Target, the CRISPR-associated endoribonuclease Cas2 from Actinomycetota: MSLDDVRRYLIAYDVSDDVRRTRVAKKLESYGDRVQYSVFVVDARPAKILRLRAELTDMINQGTDSILFCDLGTLRERASRSLDVIGQGRPITGHGPAIL

Starting nanobody binder, numbered sequentially rather than by an antibody scheme: QVQLVESGGGMVQPGGSLRLSCAASGFTIGSSFMSWVRRAPGKGPEWVSTIAQRINVINYADSVKGRFTISRDNAKNTLYLQMNSLKPEDTALYYCAAIPQDETGFHWGQGTQVTVSS

Co-folded model of the target and the binder:
């Protein structure tokens, strides 16, 4: 798999209905990993992210629910940065940018 | 009990600058995912920027990279958005949003209006 097109997203949701919330979480689990109660990390090519966005849109009540997509950049950038940061901690997050 | 109050909006000419503030109470912003989201007239919400220091995330939508800077002051429990080189396309109602570590939902402020026009 080429890493050139793969991007990392943080996806956070606010879905109050228990059934819809469970469906959203299960869908996100099939795409990526949970990092807190309502936040997932998904690494995928743009086309797959568009599909995920469409699937989640179909699952929510747009009058009451919200989903936030935070684009963290390409995985190629992170993979290169991970090779540079051996032994400094967790490579799964966007650790490379300077502390702001 | 959780509150988010945005301020600092206003009218500014293209190329100008504004700093938005989001004062938080009822939780500690340092352990939360904090974001700025904007809603332009006739459009849906658009993610602008996120800071999540616990997992070392600071990032921006492509449309604002290099012009906007997200930051926080833990002592004041306040989130900021410094907006430089403003464009008419940045005209929107700007909200801050919080996702505390142990919660399953968002908290939103009421928003602060930014209008960029000559």
């Amino acid at each position: 798999m080429s890493l050139d097109d793969v991007r990392r997203y943080l996806i956070a949701y606010d879905v109050s209905d228990d059934v819809r919330r469970t469906r959203v979480a299960k869908k996100l689990e099939s795409y990526g990993d949970r990092v807190q109660y309502s936040v997932f990390v998904v690494d995928a090519r743009p086309a797959k992210i568009l599909r995920l966005r469409a699937e989640l849109t179909d699952m929510i009540n747009q009058g009451t629910d919200s989903i936030l997509f935070c684009d963290l950049g390409t995985l190629r950038e992170r993979a290169s940065r991970s090779l540079d940061v051996i032994g400094q901690g967790r490579p799964i997050t966007g650790h490379g940018p300077a502390i702001l | 009990q959780v509150q988010l109050v945005e301020s600092g909006g206003g009218m500014v000419q293209p190329g100008g600058s504004l700093r938005l503030s989001c004062a938080a109470s009822g939780f500690t912003i340092g352990s939360s995912f904090m974001s700025w989201v904007r809603r332009a007239p006739g459009k849906g919400p658009e993610w602008v920027s996120t800071i999540a220091q616990r997992i070392n995330v600071i990032n921006y939508a492509d449309s604002v990279k290099g012009r906007f800077t997200i930051s926080r002051d833990n002592a004041k429990n306040t989130l900021y958005l410094q907006m430089n080189s403003l464009k008419p396309e940045d005209t929107a109602l700007y909200y801050c949003a919080a996702i505390p570590q142990d919660e399953t939902g968002f908290h939103w402020g009421q928003g602060t209006q930014v209008t960029v026009s000559s």

All structures and binding outcomes here are computed predictions, not experimental measurements.

## Variant 1

Q: In the binder's CDR3, D102 grazes target Y37, and T104's backbone hydrogen-bonds to target S38. Binder F106 lies against target A12, Y13, D14, S66 and L68, with a backbone hydrogen bond to D14. Does D102L+T104Q+F106G leave predicted binding better or worse?

A: Far worse, so the starting sequence remains the working design. No reliable pose emerges. Losing the well-surrounded aromatic ring is a plausible cause, though three residues change together.

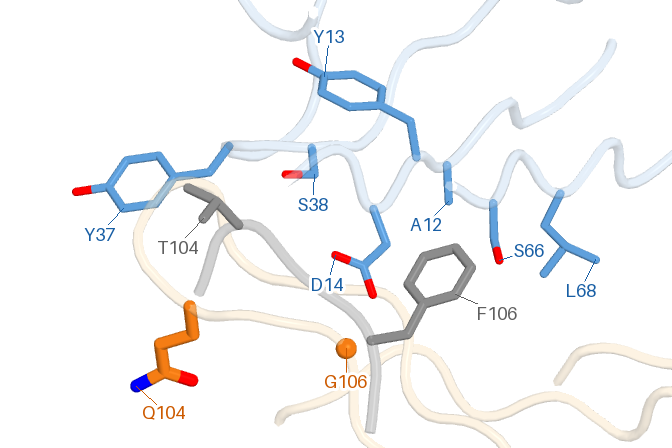
F106G and T104Q laid onto the earlier pose, with old side chains gray, new ones orange, and target residues including D14, S38 and L68 blue. Throughout, dashed lines are the polar contacts of just the one model drawn; the text follows the consensus of the predictions, so the two can differ.

## Variant 2

Q: Binder I55 touches target L10, Q101 brushes target Q36 and Y37, and T104 bonds to target S38. Does modelled binding get worse or better with I55L+Q101E+T104H?

A: Better, and this becomes the working design. L55 keeps the L10 contact, E101 meets Q36 and forms a backbone-to-backbone hydrogen bond with Y37, and H104 rests against target R21 and Y37. Binder P100 and W108 gain hydrogen bonds to target Q36 and D14, respectively. A closer-fitting CDR3 may explain the gain.

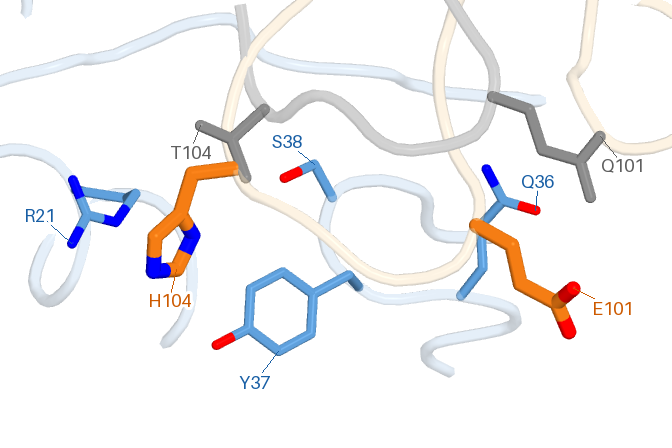
T104H and Q101E beside target R21, Q36, Y37 and S38.

## Variant 3

Q: In the binder's CDR1, F33 contacts target L10 and V39, and S35 skims target L68. Binder F106 sits against target A12, Y13, D14 and L68. How is the computed favourability of binding affected by F33V+S35G+F106S?

A: It drops sharply, and the mutations are discarded. The binder cannot be placed with confidence, probably because two rings that cover nonpolar target surface disappear at once.

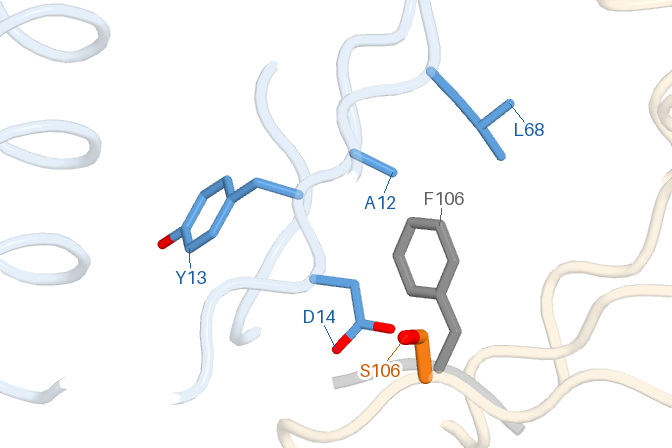
F106S overlaid on the earlier pose, near target A12, Y13, D14 and L68.

## Variant 4

Q: In the binder's CDR2, T50 touches target C70, while A52 and I58 have no consistent partner. Good or bad for predicted binding: T50V+A52Y+I58M?

A: Good, and all three join the working design. V50 keeps the C70 contact, M58 grazes target R81, and Y52 lies against target L10 and V35 while hydrogen-bonding to target Q36. The pose shifts, costing hydrogen bonds from binder R54, N59 and I99. Tyrosine plausibly suits a nonpolar patch with a polar edge, and valine may match cysteine better than threonine does.

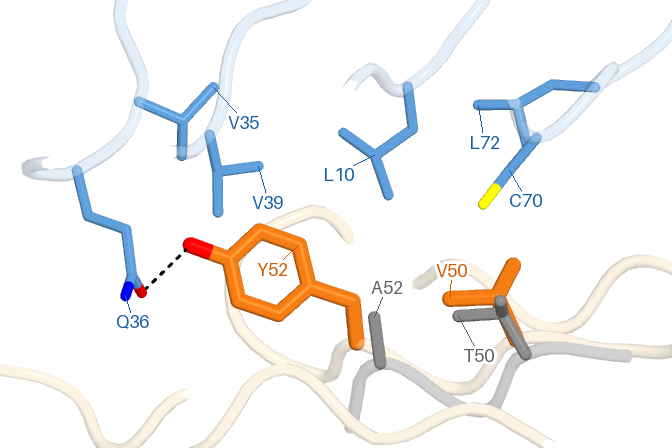
A52Y and T50V with target L10, V35, Q36 and C70.

## Variant 5

Q: Binder L55 now touches target V35, and F106 occupies its site between target A12, Y13, D14, S66 and L68. Is the binder expected to bind better with L55V+F106R?

A: No, much worse, and the working design stands. There is no dependable pose. Although arginine could in principle pair with D14, its flexible, charged chain is probably a poor substitute for a nonpolar ring. The shorter V55 may also contribute.

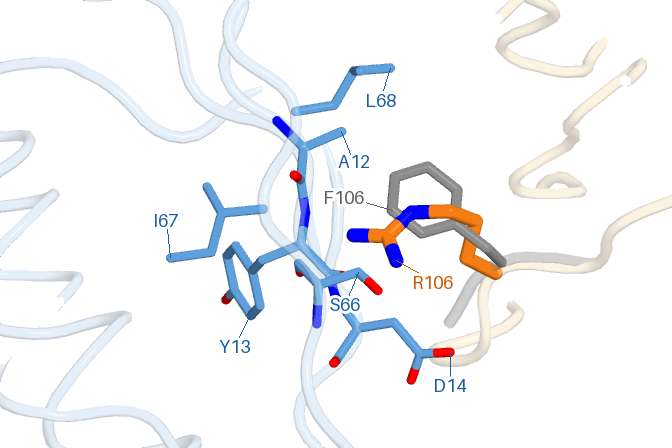
F106R superimposed on the earlier pose, near target Y13, D14, S66 and L68.

## Variant 6

Q: Binder S31, in CDR1, has no steady partner, while R54, in CDR2, leans on target V35 and hydrogen-bonds to its backbone. What does S31T+R54P do to predicted affinity?

A: It raises it, and both mutations enter the working design. T31 only brushes target Q36, and P54 makes no lasting contact. However, binder N59 regains its hydrogen bond to the target D71 backbone, and binder I99 its backbone bond to Q36. Proline may stiffen CDR2 in a helpful shape, an indirect benefit.

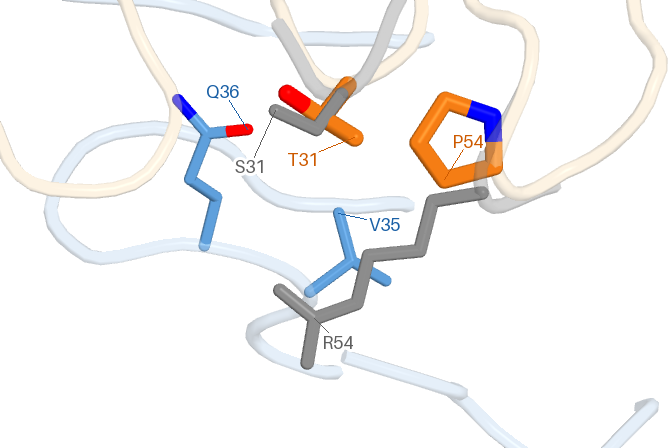
R54P and S31T near target V35 and Q36.

## Variant 7

Q: Binder M58 has no steady contact, E103 grazes target Y37, and F106 fills its site beside target D14. Does M58D+E103F+F106A leave predicted binding better or worse than the working design's?

A: Far worse, so nothing is kept. The pose shifts, D58 finds no partner, and F103 only skims target Y37 and S38. A106 still touches and bonds to D14 but loses the rest of the site, suggesting that the backbone bond cannot stand in for the ring.

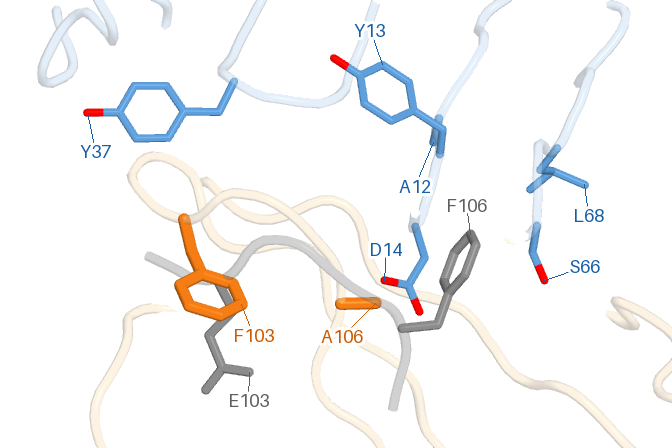
F106A and E103F with target Y13, D14, Y37 and L68.

## Variant 8

Q: Binder Y52 engages target L10, V35 and Q36, L55 touches target V35, and E101 now lightly meets target Q36 and Y37. Does modelled binding get worse or better with Y52A+L55I+E101Q?

A: Much worse, and these reversions are dropped. A52 scarcely reaches L10, while I55 contacts L10 and V35, and Q101 keeps the same light contacts. Losing tyrosine's bulk and hydrogen bond seems the likeliest cost.

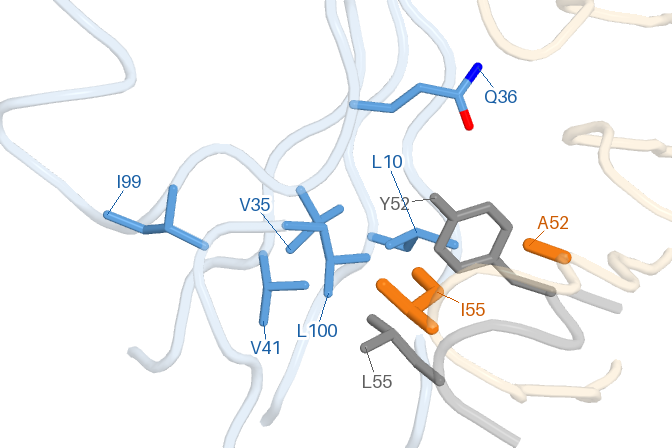
L55I and Y52A near target L10, V35 and Q36.

## Variant 9

Q: Binder S35 grazes target L68, and E101 grazes target Q36 and Y37. How is the computed favourability of binding affected by S35T+E101N?

A: It goes down, so the working design is unchanged. N101 sits much as E101 does. T35 presses on L68, but binder framework residue V37 loses that contact and binder F106 loses target S66. The extra methyl group may disturb its neighbours' fit.

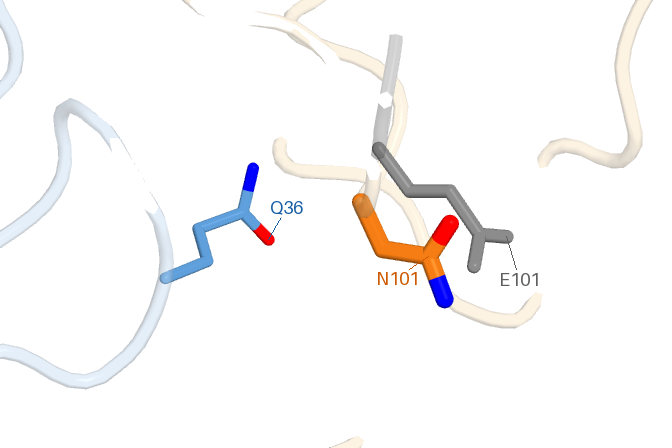
E101N beside target Q36.

## Variant 10

Q: Binder V50 rests on target C70, and Y52 spans target L10, V35 and Q36. Good or bad for predicted binding: V50T+Y52V?

A: Very bad, and neither is kept. In a shifted pose, T50 only skims L10 and C70, and V52 hardly reaches L10. Binder F33 also loses both of those residues. A more polar side chain at 50 and a shorter one at 52 probably loosen this hydrophobic cluster.

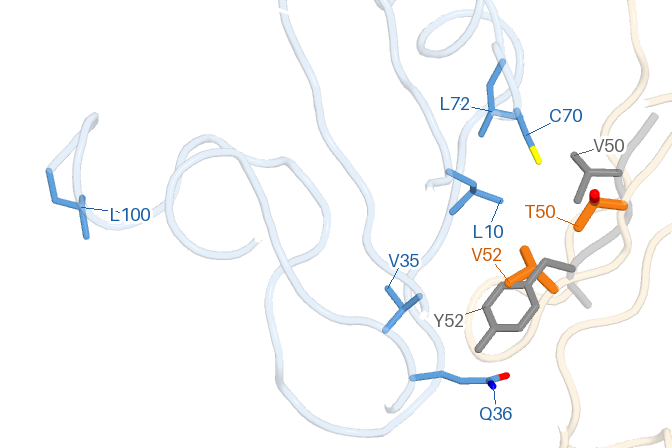
Y52V and V50T with target L10, V35, Q36 and C70.

## Variant 11

Q: Binder Y52 and L55 both touch target V35, and Y52 also reaches target L10 and Q36. Is the binder expected to bind better with Y52I+L55I?

A: No, far worse, and the working design stays. The binder shifts, leaving I52 against target V39 and I55 just grazing V35. Hydrophobicity alone seems insufficient at 52, since isoleucine has neither tyrosine's reach nor its hydroxyl.

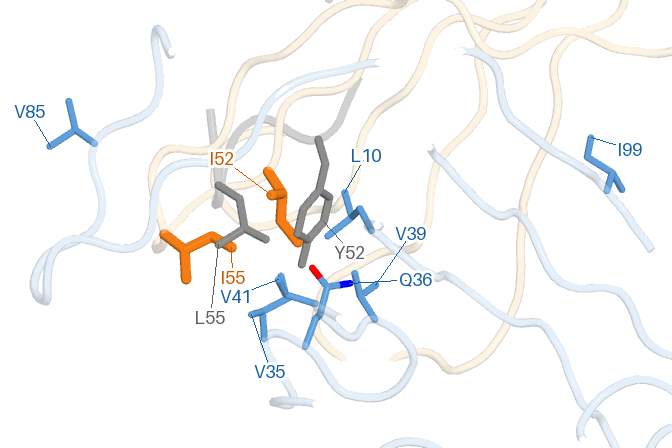
Y52I and L55I near target L10, V35, Q36 and V39.

## Variant 12

Q: Binder S35 lightly touches target L68, and the backbone of binder I99, in CDR3, hydrogen-bonds to target Q36. What does S35L+I99L do to predicted affinity?

A: It lowers it greatly, and both are dropped. L99 keeps the bond and adds contact with target S38, while L35 still only grazes L68. The pose moves, separating binder F33 from target V39 and C70, and binder V37 from L68. Extra bulk at 35 may be displacing these neighbours.

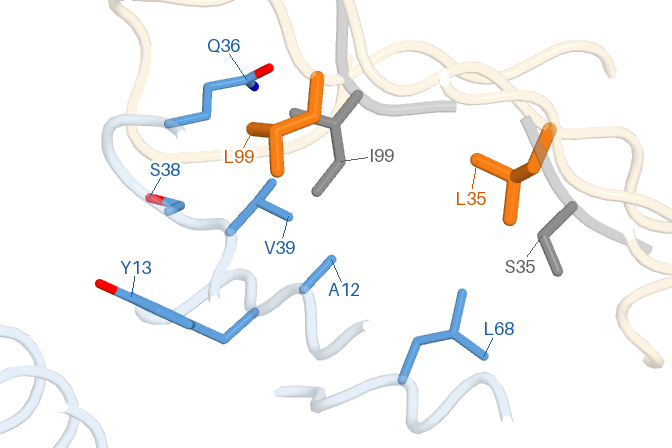
I99L and S35L with target Q36, S38, V39 and L68.

## Variant 13

Q: Binder F33 covers target L10, A12, V39, L68 and C70. Binder I99 bonds to target Q36, and E103 brushes target Y37. Does F33V+I99N+E103M leave predicted binding better or worse?

A: Worse, so the working design holds. V33 retains only V39, N99 trades the bond for glancing contacts, and M103 remains peripheral. As the pose shifts, binder framework residue W47 leaves target C70 and D71 for target V85. Valine is probably too small to bridge the surface that phenylalanine covers.

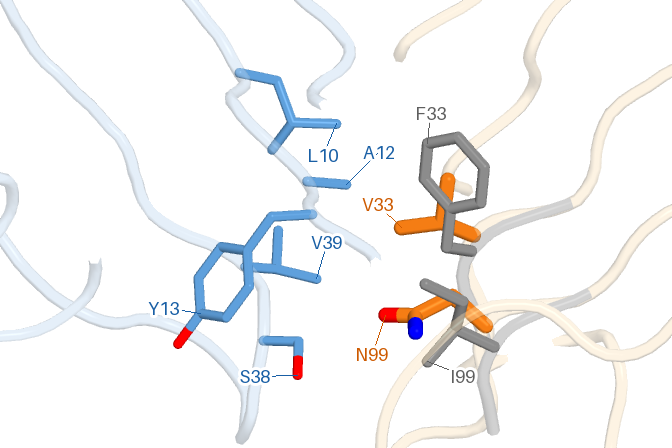
F33V and I99N near target L10, A12, S38 and V39, with the old binder laid onto the new pose.

## Variant 14

Q: Binder I29 has no steady contact, V50 touches target C70, and Y52 meets target L10, V35 and Q36. Does modelled binding get worse or better with I29V+V50T+Y52L?

A: Much worse, and none carries forward. V29 stays unengaged, T50 only skims L10 and C70, and L52 holds L10 alone. Binder N59 also loses target D71. Leucine apparently does only part of tyrosine's job, though its effect cannot be separated from that of T50.

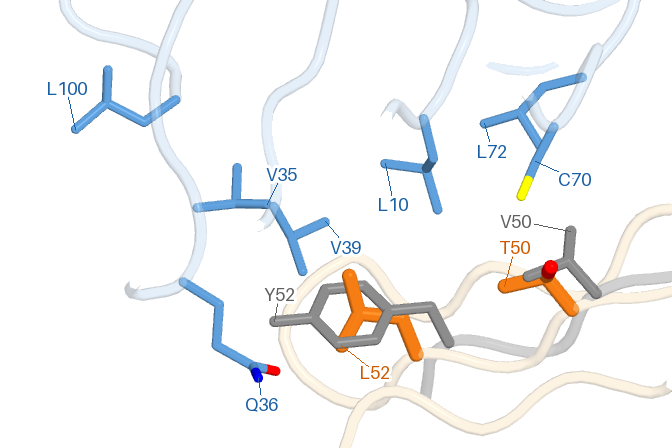
Y52L and V50T beside target L10, V35, Q36 and C70.

## Variant 15

Q: Binder V50 contacts target C70, Y52 contacts target L10, V35 and Q36, and L55 shares V35. How is the computed favourability of binding affected by V50T+Y52V+L55I?

A: It falls steeply, and the working design remains. I55 keeps V35, but T50 and V52 make only faint contacts in a shifted pose. Adding L55I does not rescue the pair from variant 10, presumably because the same packing is still missing.

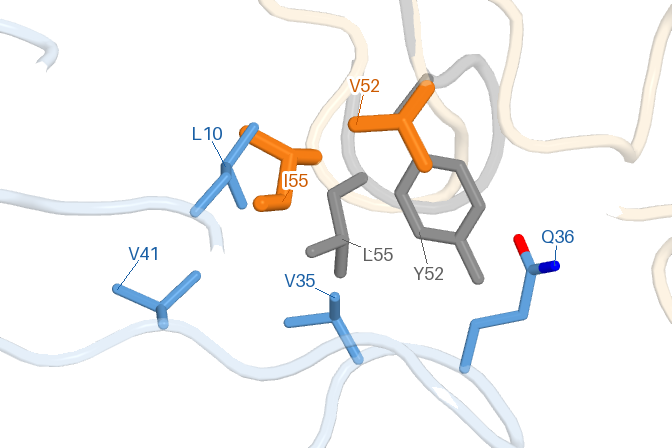
L55I and Y52V near target L10, V35, Q36 and V41, with the old binder overlaid on the new pose.

## Variant 16

Q: Binder M58 lacks a steady partner, while N59 lies against target D71 and L72 and hydrogen-bonds to their backbones. Binder F106 fills the site by target D14. Good or bad for predicted binding: M58H+N59V+F106N?

A: Bad, and the variant is set aside. The pose shifts, H58 stays unengaged, and V59, whose side chain cannot hydrogen-bond, merely brushes target C70 and L72. N106 loses the ring's packing but keeps the backbone bond to D14 and adds another hydrogen bond there. That may explain why the loss is milder than in the other F106 variants.

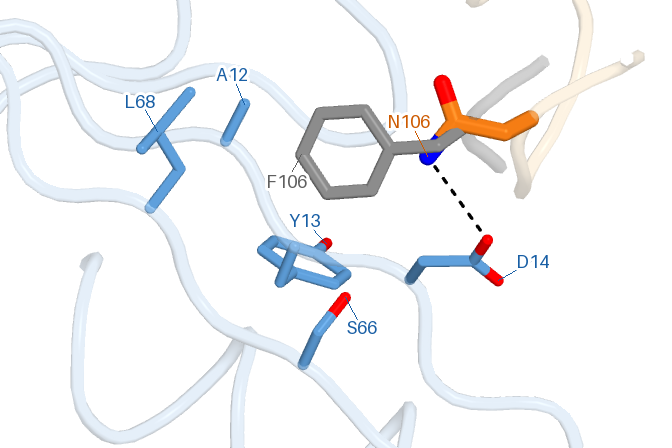
F106N with target A12, Y13, D14, S66 and L68.

## Variant 17

Q: Binder V50 and L55 touch target C70 and V35, respectively. Binder H104 rests on target Y37, with a backbone bond to target S38. Is the binder expected to bind better with V50T+L55I+H104T?

A: No, far worse, and the working design is retained. T104 preserves both interactions, but T50 and I55 make only light contacts, and binder N59 loses target D71. Looser CDR2 packing is a plausible cause, even with Y52 present.

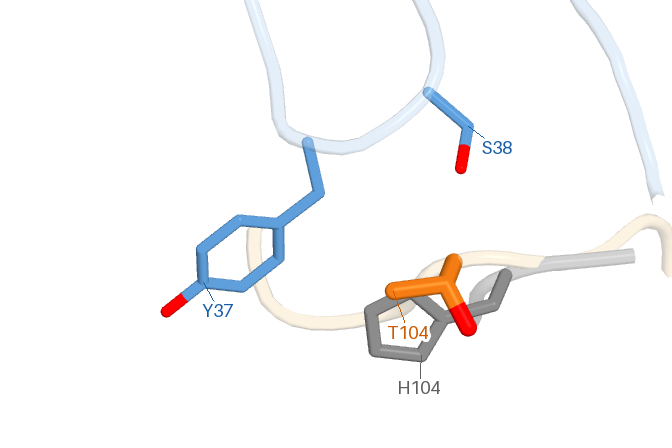
H104T beside target Y37 and S38.

## Variant 18

Q: Binder S35 grazes target L68, and N59 bonds to the backbones of target D71 and L72. What does S35L+N59H do to predicted affinity?

A: It lowers it sharply, and neither is kept. L35 skims target L68 and C70. H59 still touches L72 but bonds instead to the backbone of target L100. In the shifted pose, binder F33 loses target A12, L68 and C70. The two larger side chains probably push the binder off its better fit.

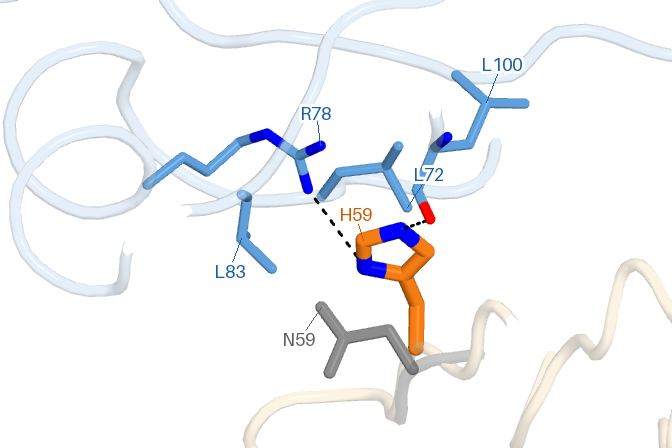
N59H near target L72, R78, L83 and L100, with the old binder superimposed on the new pose.

## What the predictions favor

The best design is variant 6, predicted to bind far better than the start. It carries S31T+T50V+A52Y+R54P+I55L+I58M+Q101E+T104H.

Final sequence: QVQLVESGGGMVQPGGSLRLSCAASGFTIGTSFMSWVRRAPGKGPEWVSVIYQPLNVMNYADSVKGRFTISRDNAKNTLYLQMNSLKPEDTALYYCAAIPEDEHGFHWGQGTQVTVSS

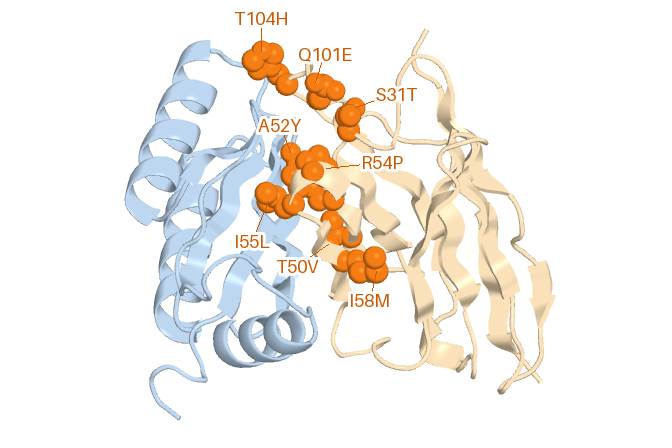
The whole final complex, with the target pale blue, the binder pale orange, and side chains that differ from the start as orange spheres.

Because mutations come in groups, each position's role is an inference. The predictions favor three aromatic anchors on the binder. F33 covers the target's nonpolar strand residues L10, A12, V39, L68 and C70. Y52 covers target L10 and V35 and hydrogen-bonds to target Q36. F106 fills the site formed by target A12, Y13, D14, S66 and L68.

Around these, they favor hydrophobic side chains at binder V37, W47, V50, L55 and V57, and asparagine at 59 to bond with the backbone of target D71 and L72. Binder I99, P100 and H104 hold target Q36 and S38 through backbone hydrogen bonds, so CDR3's shape probably matters, as may CDR2's with proline at 54.

The predictions argue against replacing the binder's aromatic anchors, putting threonine at 50 or a beta-branched residue at 55, enlarging S35, or giving up N59. New contacts gained at the expense of this central packing tend to accompany weaker predicted binding.